# A nanobody against a Cunninghamellaceae WWE domain

## The starting design and its footprint

The starting design was a 119-residue nanobody (VHH) set against the strands and adjoining loops of a WWE domain-containing protein from Cunninghamellaceae. All structures and binding effects here were computed, not measured.

Target sequence: MANNAEWVYAMGSSWNRYDSSTIKQIEYLWMRNASGWIKSKSFHSDFIYIDTNDLSMTYGSYTYVIARRCA

Starting nanobody: EVQLQESGGGLVQAGGSLRLSCAASGRTSSIIVTGWFRQAPGKEREFVAEIRLRSGRTYYADSVKGRFTISRDNAKNTVYLQMNSLKPEDTAVYYCAALANSDGKTAYWGQGTQVTVSS

Co-folded model of the target and the binder:
């Protein structure tokens, strides 16, 4: 089984990869069927809310679709 | 559409206790999660605790587990952080945040309240 899953978020017409630390935090939530706030270097070391039930990320007033991909 | 106001910060001796309040106004029925965060000078903001408003389920950072308790009063639209056995390392500005879900999810942040723990 791949230990190199990656997480991406949709912005405009493209998918953007998170930094590796953020990917690990999202993967941790995903593996536990959990949602929560995480600190993300991809978002200026601010907190983002990851919802693994509907595969979304919320930052301020914006919600983005996220996806898990096996690398 | 949601406003958050923290209160209850102040100066307290090490080993003491303090209770913070996060009062929500506006479209408060849309709030699904409220949390507490803190930021010490020169450091990054860190997670402290959160509560799911419907279920009452709580989560805590390891550094505060056993000393801090998050709770809610849904009738008053207020979430509390009871801080016991305070240490100088707990000195920070404490922020509350809420995740609201209506026509999509939005995160709201309060302005912060200062907590200073003297040795």
């Amino acid at each position: 089984m791949a230990n190199n899953a990656e997480w991406v978020y949709a912005m405009g017409s493209s998918w953007n990869r998170y930094d590796s630390s953020t990917i690990k935090q999202i993967e941790y939530l995903w593996m536990r069927n959990a949602s929560g706030w995480i600190k993300s270097k991809s978002f200026h070391s601010d907190f983002i809310y990851i919802d693994t039930n509907d595969l979304s990320m919320t930052y301020g007033s914006y919600t983005y679709v996220i996806a898990r991909r096996c690398a | 559409e949601v406003q958050l106001q923290e209160s209850g910060g102040g100066l307290v001796q090490a080993g003491g206790s303090l209770r913070l309040s996060c009062a929500a106004s506006g479209r408060t029925s849309s709030i699904i999660v409220t949390g507490w965060f803190r930021q010490a000078p020169g450091k990054e903001r860190e997670f402290v605790a959160e509560i799911r408003l419907r279920s009452g389920r709580t989560y805590y950072a390891d550094s505060v587990k056993g000393r801090f308790t998050i709770s809610r009063d849904n009738a008053k639209n207020t979430v509390y952080l009871q801080m016991n056995s305070l240490k100088p390392e707990d000195t920070a500005v404490y922020y509350c945040a809420a995740l609201a879900n209506s026509d999509g999810k939005t995160a709201y942040w309060g302005q912060g309240t200062q907590v200073t723990v003297s040795s």

Numbering runs sequentially along each chain and follows no antibody scheme.

The nanobody's framework covered an aromatic patch: Phe37 lay against the target's Trp37 and Phe47, with Arg45, Phe47 and Trp109 also touching the target's Phe47. Binder Glu44 formed a salt bridge with the target's Lys39. Val33 in CDR1 rested on the target's Tyr49, and Arg52 in CDR2 hydrogen-bonded to that tyrosine and to the target's Ser35 backbone. CDR3 stretched from the target's Trp37 to its acidic Asp51 and Asp54 and the loop holding Gly60 and Ser61.

## CDR3 along the target's strands

Against the target, L99I made for a better predicted binder than the starting design. Leu99 had packed against the target's Tyr49 and Thr58, whereas Ile99 lay against Trp37 and Tyr49. Isoleucine branches closer to the backbone, which may have suited these rings and outweighed the loss of binder Trp109's contact with the target's Phe47. This became the best design so far.

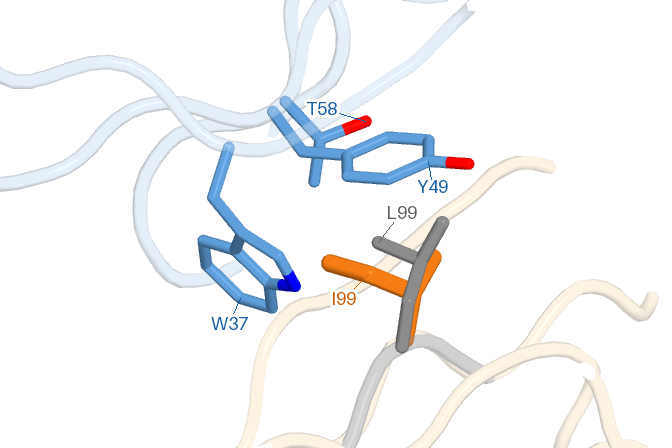
L99I beside target Trp37, Tyr49 and Thr58, with the old side chain gray, the new one orange and target residues blue. Throughout, dashed lines are the polar contacts of just the one model drawn; some don't hold up in repeat predictions, and the text doesn't count them.

A107F sharply reduced modelled binding relative to the best design so far. Binder Ala107 had touched the target's Gly60 and shared a backbone hydrogen bond with it. Phenylalanine kept both interactions and reached the target's Trp37 and Phe47 too. The contacts do not explain the loss, though the ring may have crowded a patch the framework already covered.

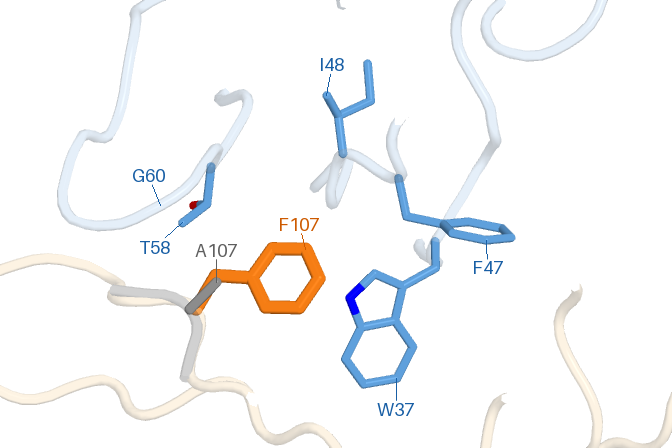
A107F with target Trp37, Phe47 and Gly60.

The predicted interface with T106Y was far worse. Binder Thr106 had rested on the target's Ser61, and with tyrosine there the nanobody could not be placed reliably. A large ring may not fit beside that loop.

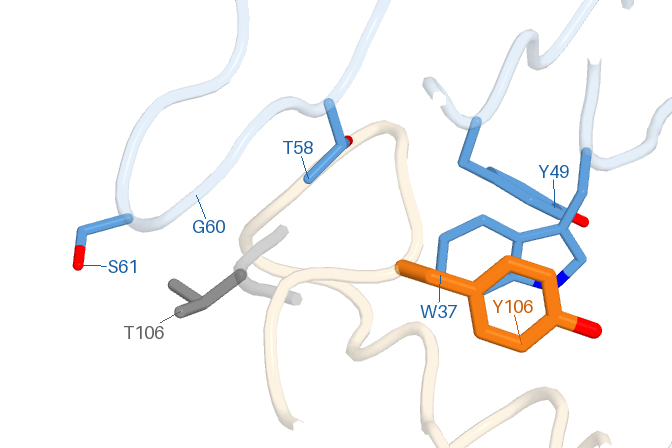
T106Y laid onto the earlier design's pose, near target Gly60 and Ser61.

K105R was expected to weaken binding greatly. Binder Lys105 had formed salt bridges with the target's Asp51 and Asp54, packed against Asp51 and Thr58, and made a backbone hydrogen bond to Thr63. Arginine preserved all this and added packing on Thr63, so the contacts offer no explanation. Perhaps lysine's compact charged tip suited the site better than a broad guanidinium group.

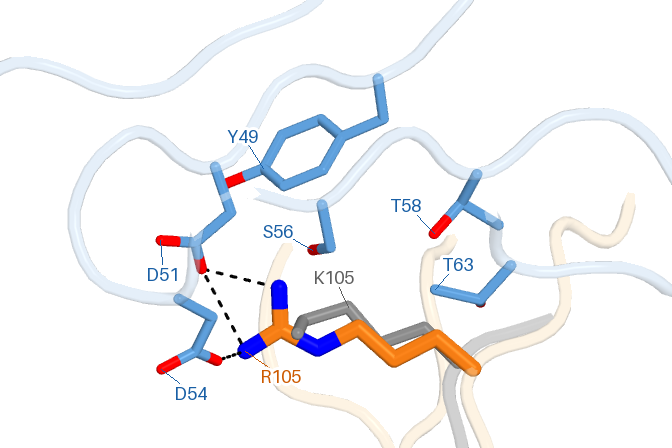
K105R among target Asp51, Asp54, Thr58 and Thr63.

A98R made for a worse binder in the prediction. Binder Ala98 had only grazed the target's Trp37, and arginine found no lasting partner on the target. Its bulk and charge may instead have disturbed the base of CDR3.

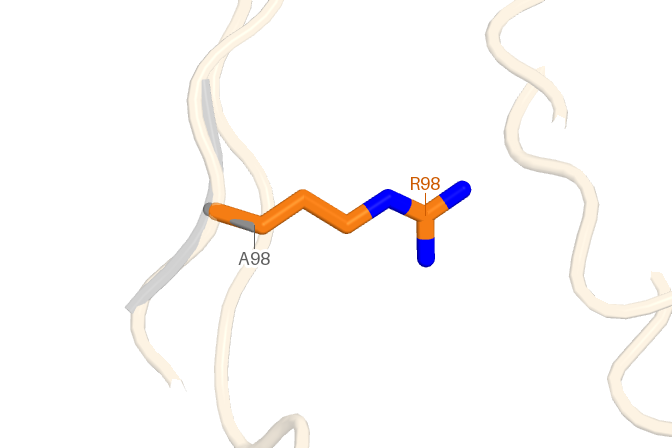
A98R, with no target residue close enough to be drawn.

## Around the target's Trp37 and Tyr49

V33Q cut computed binding heavily. Binder Val33 had packed against the target's Tyr49; glutamine kept that contact and both touched and hydrogen-bonded to the target's Trp37. The added bond brought no net benefit, possibly because the position favored a smaller side chain.

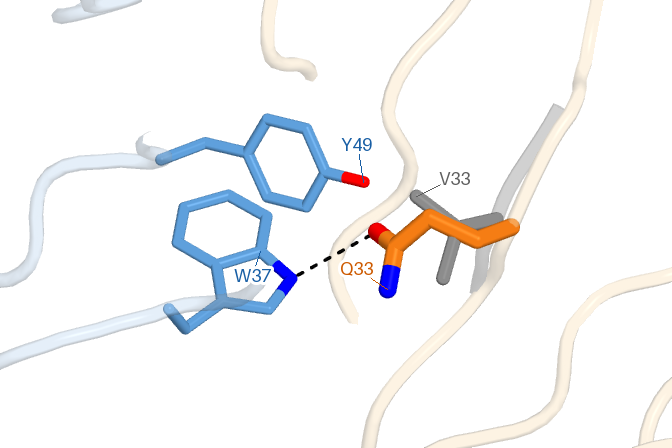
V33Q next to target Trp37 and Tyr49.

With A98N, I99G and K105R together, the modelled interface was much poorer. No dependable pose emerged. Glycine removed the side chain that had covered the target's Trp37 and Tyr49, and K105R had already fared badly alone, but the damage could not be apportioned.

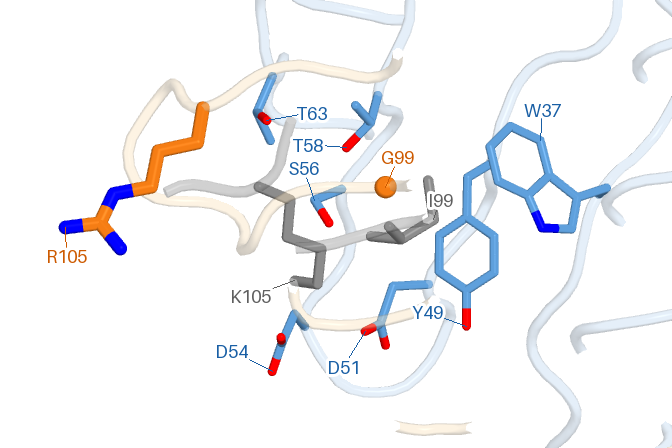
K105R and I99G with target Trp37, Tyr49, Asp51 and Asp54.

Combining V33I, R52F and T106Y was predicted to weaken binding severely, and it left the nanobody's placement uncertain. Phenylalanine could not supply the hydrogen bond that binder Arg52 had made to the target's Tyr49. However, T106Y had unsettled the pose by itself, so this design said little about the other mutations.

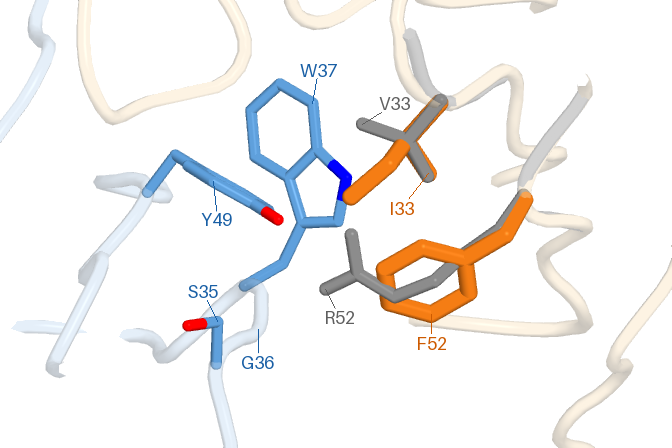
R52F and V33I laid onto the earlier design's pose, near target Ser35, Trp37 and Tyr49.

A98P made for a far worse predicted binder, with no trustworthy pose. Since binder Ala98 had scarcely met the target's Trp37, the cause probably lay within the nanobody: proline lacks a backbone NH and could distort the strand leading into CDR3.

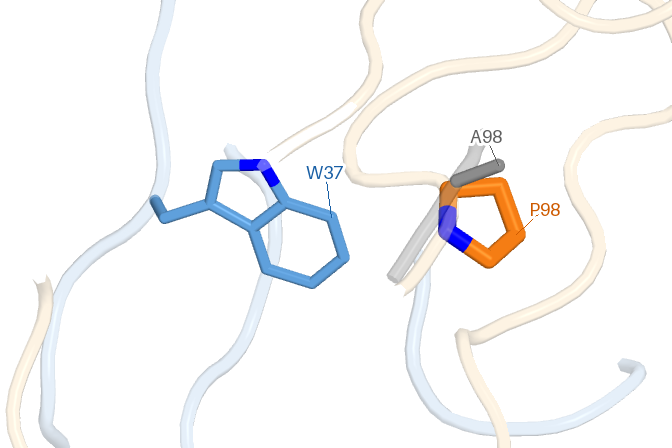
A98P laid onto the earlier design's pose, beside target Trp37.

I99Y reduced modelled binding. Like Ile99, tyrosine packed against the target's Trp37 and Tyr49, and it also reached Thr58 and hydrogen-bonded to Asp51. Binder Trp109 regained the target's Phe47. Meanwhile, binder Lys105 shifted its packing to the target's Asp54 and lost its salt bridge with Asp51, suggesting that tyrosine competed with it for that aspartate.

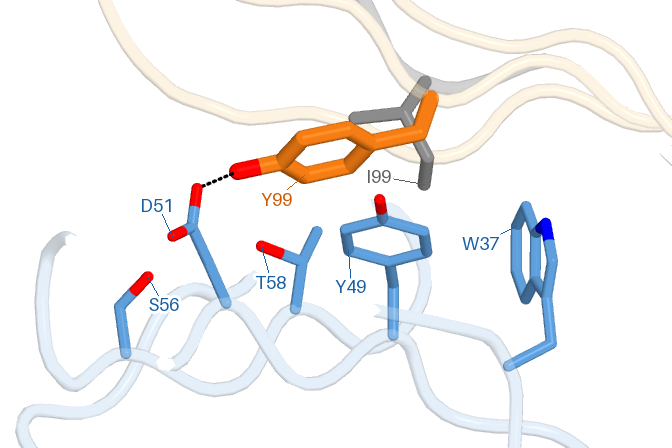
I99Y with target Trp37, Tyr49, Asp51 and Thr58.

The computed interface with A97T was far worse, and no convincing arrangement of the complex was found. Binder Ala97 had sat against the target's Trp37, where there may have been too little room for a branched, polar side chain.

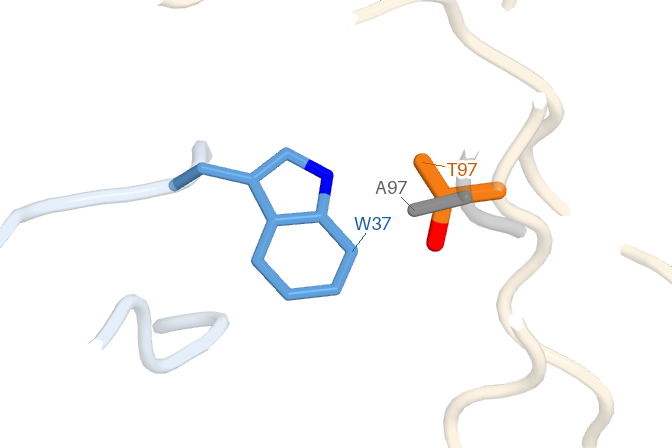
A97T beside target Trp37.

## CDR3 and the target's acidic site

I99L, K105P and A107P together were expected to weaken binding drastically, and gave no reliable pose. Leucine reversed the earlier gain, while proline at binder position 105 removed the charge facing the target's Asp51 and Asp54. The prolines may also have disrupted backbone hydrogen bonding to the target's Gly60 and Thr63.

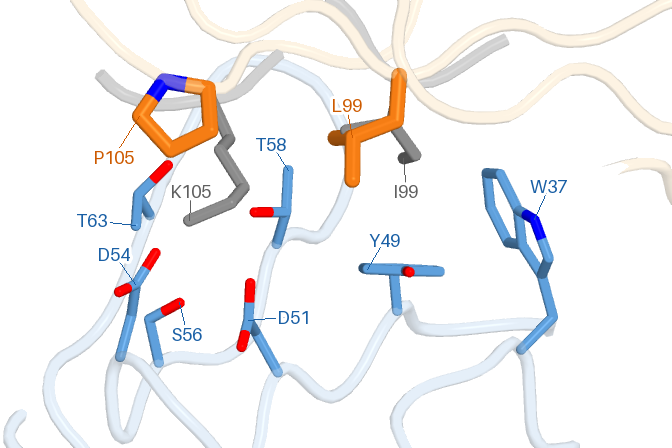
K105P and I99L with target Trp37, Tyr49, Asp51 and Asp54.

A97Y, K105Y and A107L made for a much worse binder in the model, again without a settled pose. Larger side chains replaced the alanines that had touched the target's Trp37 and Gly60, and the lysine's charge was lost. Any of these could have contributed.

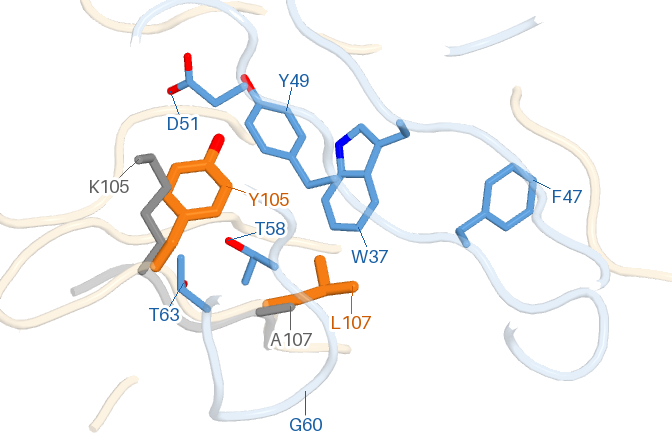
K105Y and A107L laid onto the earlier design's pose, near target Trp37, Asp51 and Gly60.

## CDR1, CDR2 and the edges of the site

V33I alone lowered predicted binding steeply. Isoleucine packed against the target's Tyr49 just as valine had, and binder Trp109 recovered its contact with the target's Phe47. The contacts leave the drop unexplained, but together with V33Q it suggested a tight limit on size.

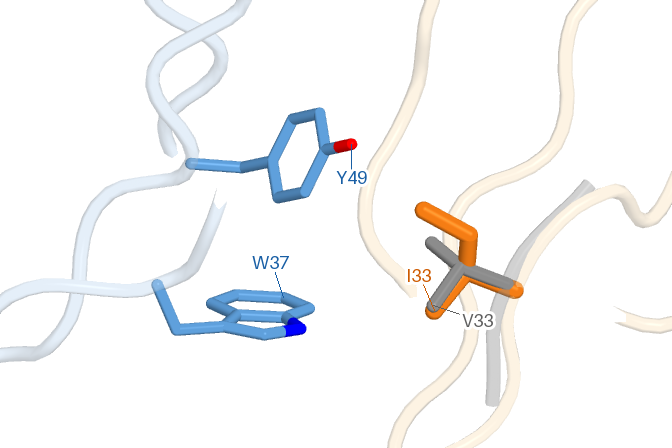
V33I next to target Trp37 and Tyr49.

With R52I, I99P and T106Y, the predicted interface was far worse and the pose could not be established. Isoleucine removed a hydrogen-bond donor to the target's Tyr49, and proline constrained CDR3 beside the aromatic patch. The presence of T106Y again obscured their individual effects.

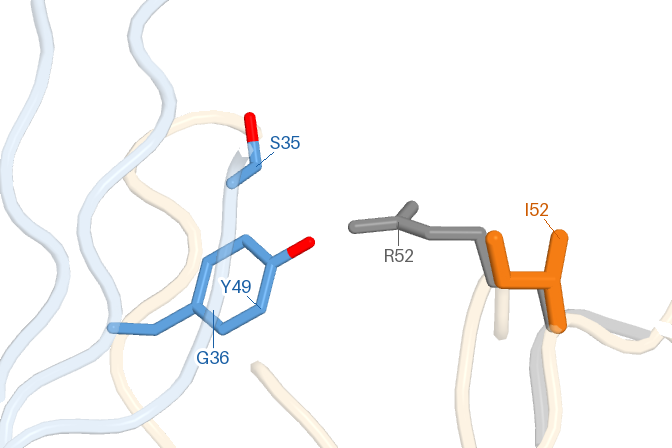
R52I laid onto the earlier design's pose, near target Ser35, Gly36 and Tyr49.

R52K was predicted to strengthen binding. In the best design so far, binder Arg52 had hydrogen-bonded to the target's Tyr49; lysine bonded instead to the backbone of the target's Ser35. The shorter side chain kept the positive charge and may have presented its donor more comfortably to that loop. This became the best design so far, carrying L99I and R52K.

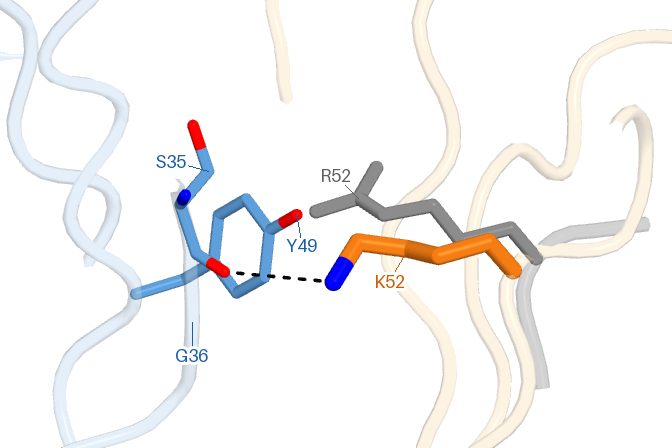
R52K with target Ser35, Gly36 and Tyr49.

Adding E50D, G104T and T106V made for a better modelled binder still. Binder Glu50 had only brushed the target's Ser35, Gly36 and Trp37, whereas the shorter aspartate packed against Trp37. Thr104 lightly touched the target's Thr63, where glycine had made no lasting contact. Val106, similar in shape to threonine but nonpolar, stayed on the target's Ser61. All three mutations were kept, though none could be credited individually.

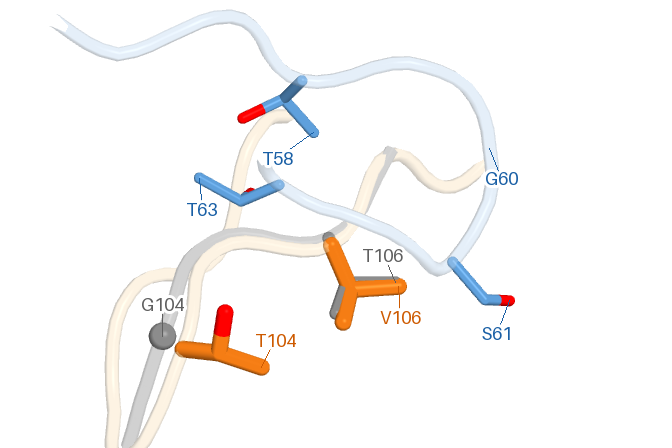
T106V and G104T near target Gly60, Ser61 and Thr63.

## The resulting complex

The best design overall carried E50D, R52K, L99I, G104T and T106V. Its predicted binding was far better than the starting design's, and its interface was modelled with confidence.

Final nanobody: EVQLQESGGGLVQAGGSLRLSCAASGRTSSIIVTGWFRQAPGKEREFVADIKLRSGRTYYADSVKGRFTISRDNAKNTVYLQMNSLKPEDTAVYYCAAIANSDTKVAYWGQGTQVTVSS

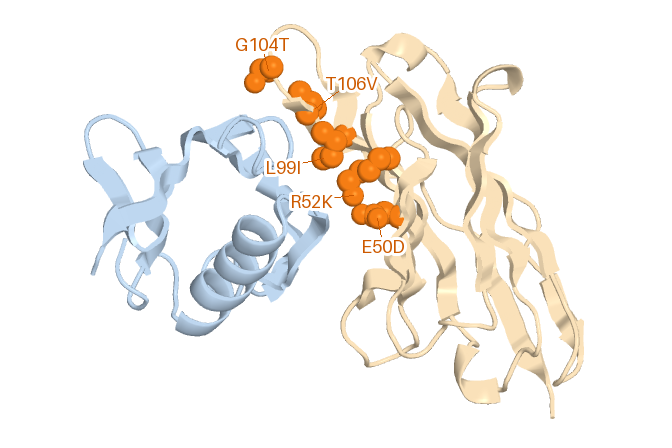
The whole final complex, with the target pale blue, the binder pale orange and side chains that differ from the start as orange spheres.

## What this target wants from a binder

The predictions favored close, mostly nonpolar coverage of the target's Trp37, Phe47 and Tyr49. Binder Phe37 and Phe47 supplied aromatic surfaces, with valine at 33, alanine at 97 and isoleucine at 99 completing the fit. Ile99 also reached the target's Thr58 in the final complex.

Around that patch, the models preferred lysine to arginine at binder position 105, facing the target's Asp51 and Asp54, and at 52, facing the Ser35 backbone. The best design retained binder Glu44's salt bridge to the target's Lys39 and backbone hydrogen bonds from binder Arg45, Lys105 and Ala107 to the target's Lys39, Thr63 and Gly60, respectively. Asp50, Thr104 and Val106 were supported only as a set.

The predictions argued against larger side chains at binder positions 33, 97 and 107, tyrosine at 99 or 106, and arginine or proline at 98. Several mutations added contacts yet lowered predicted binding, so a compact fit appeared to matter more than extra reach.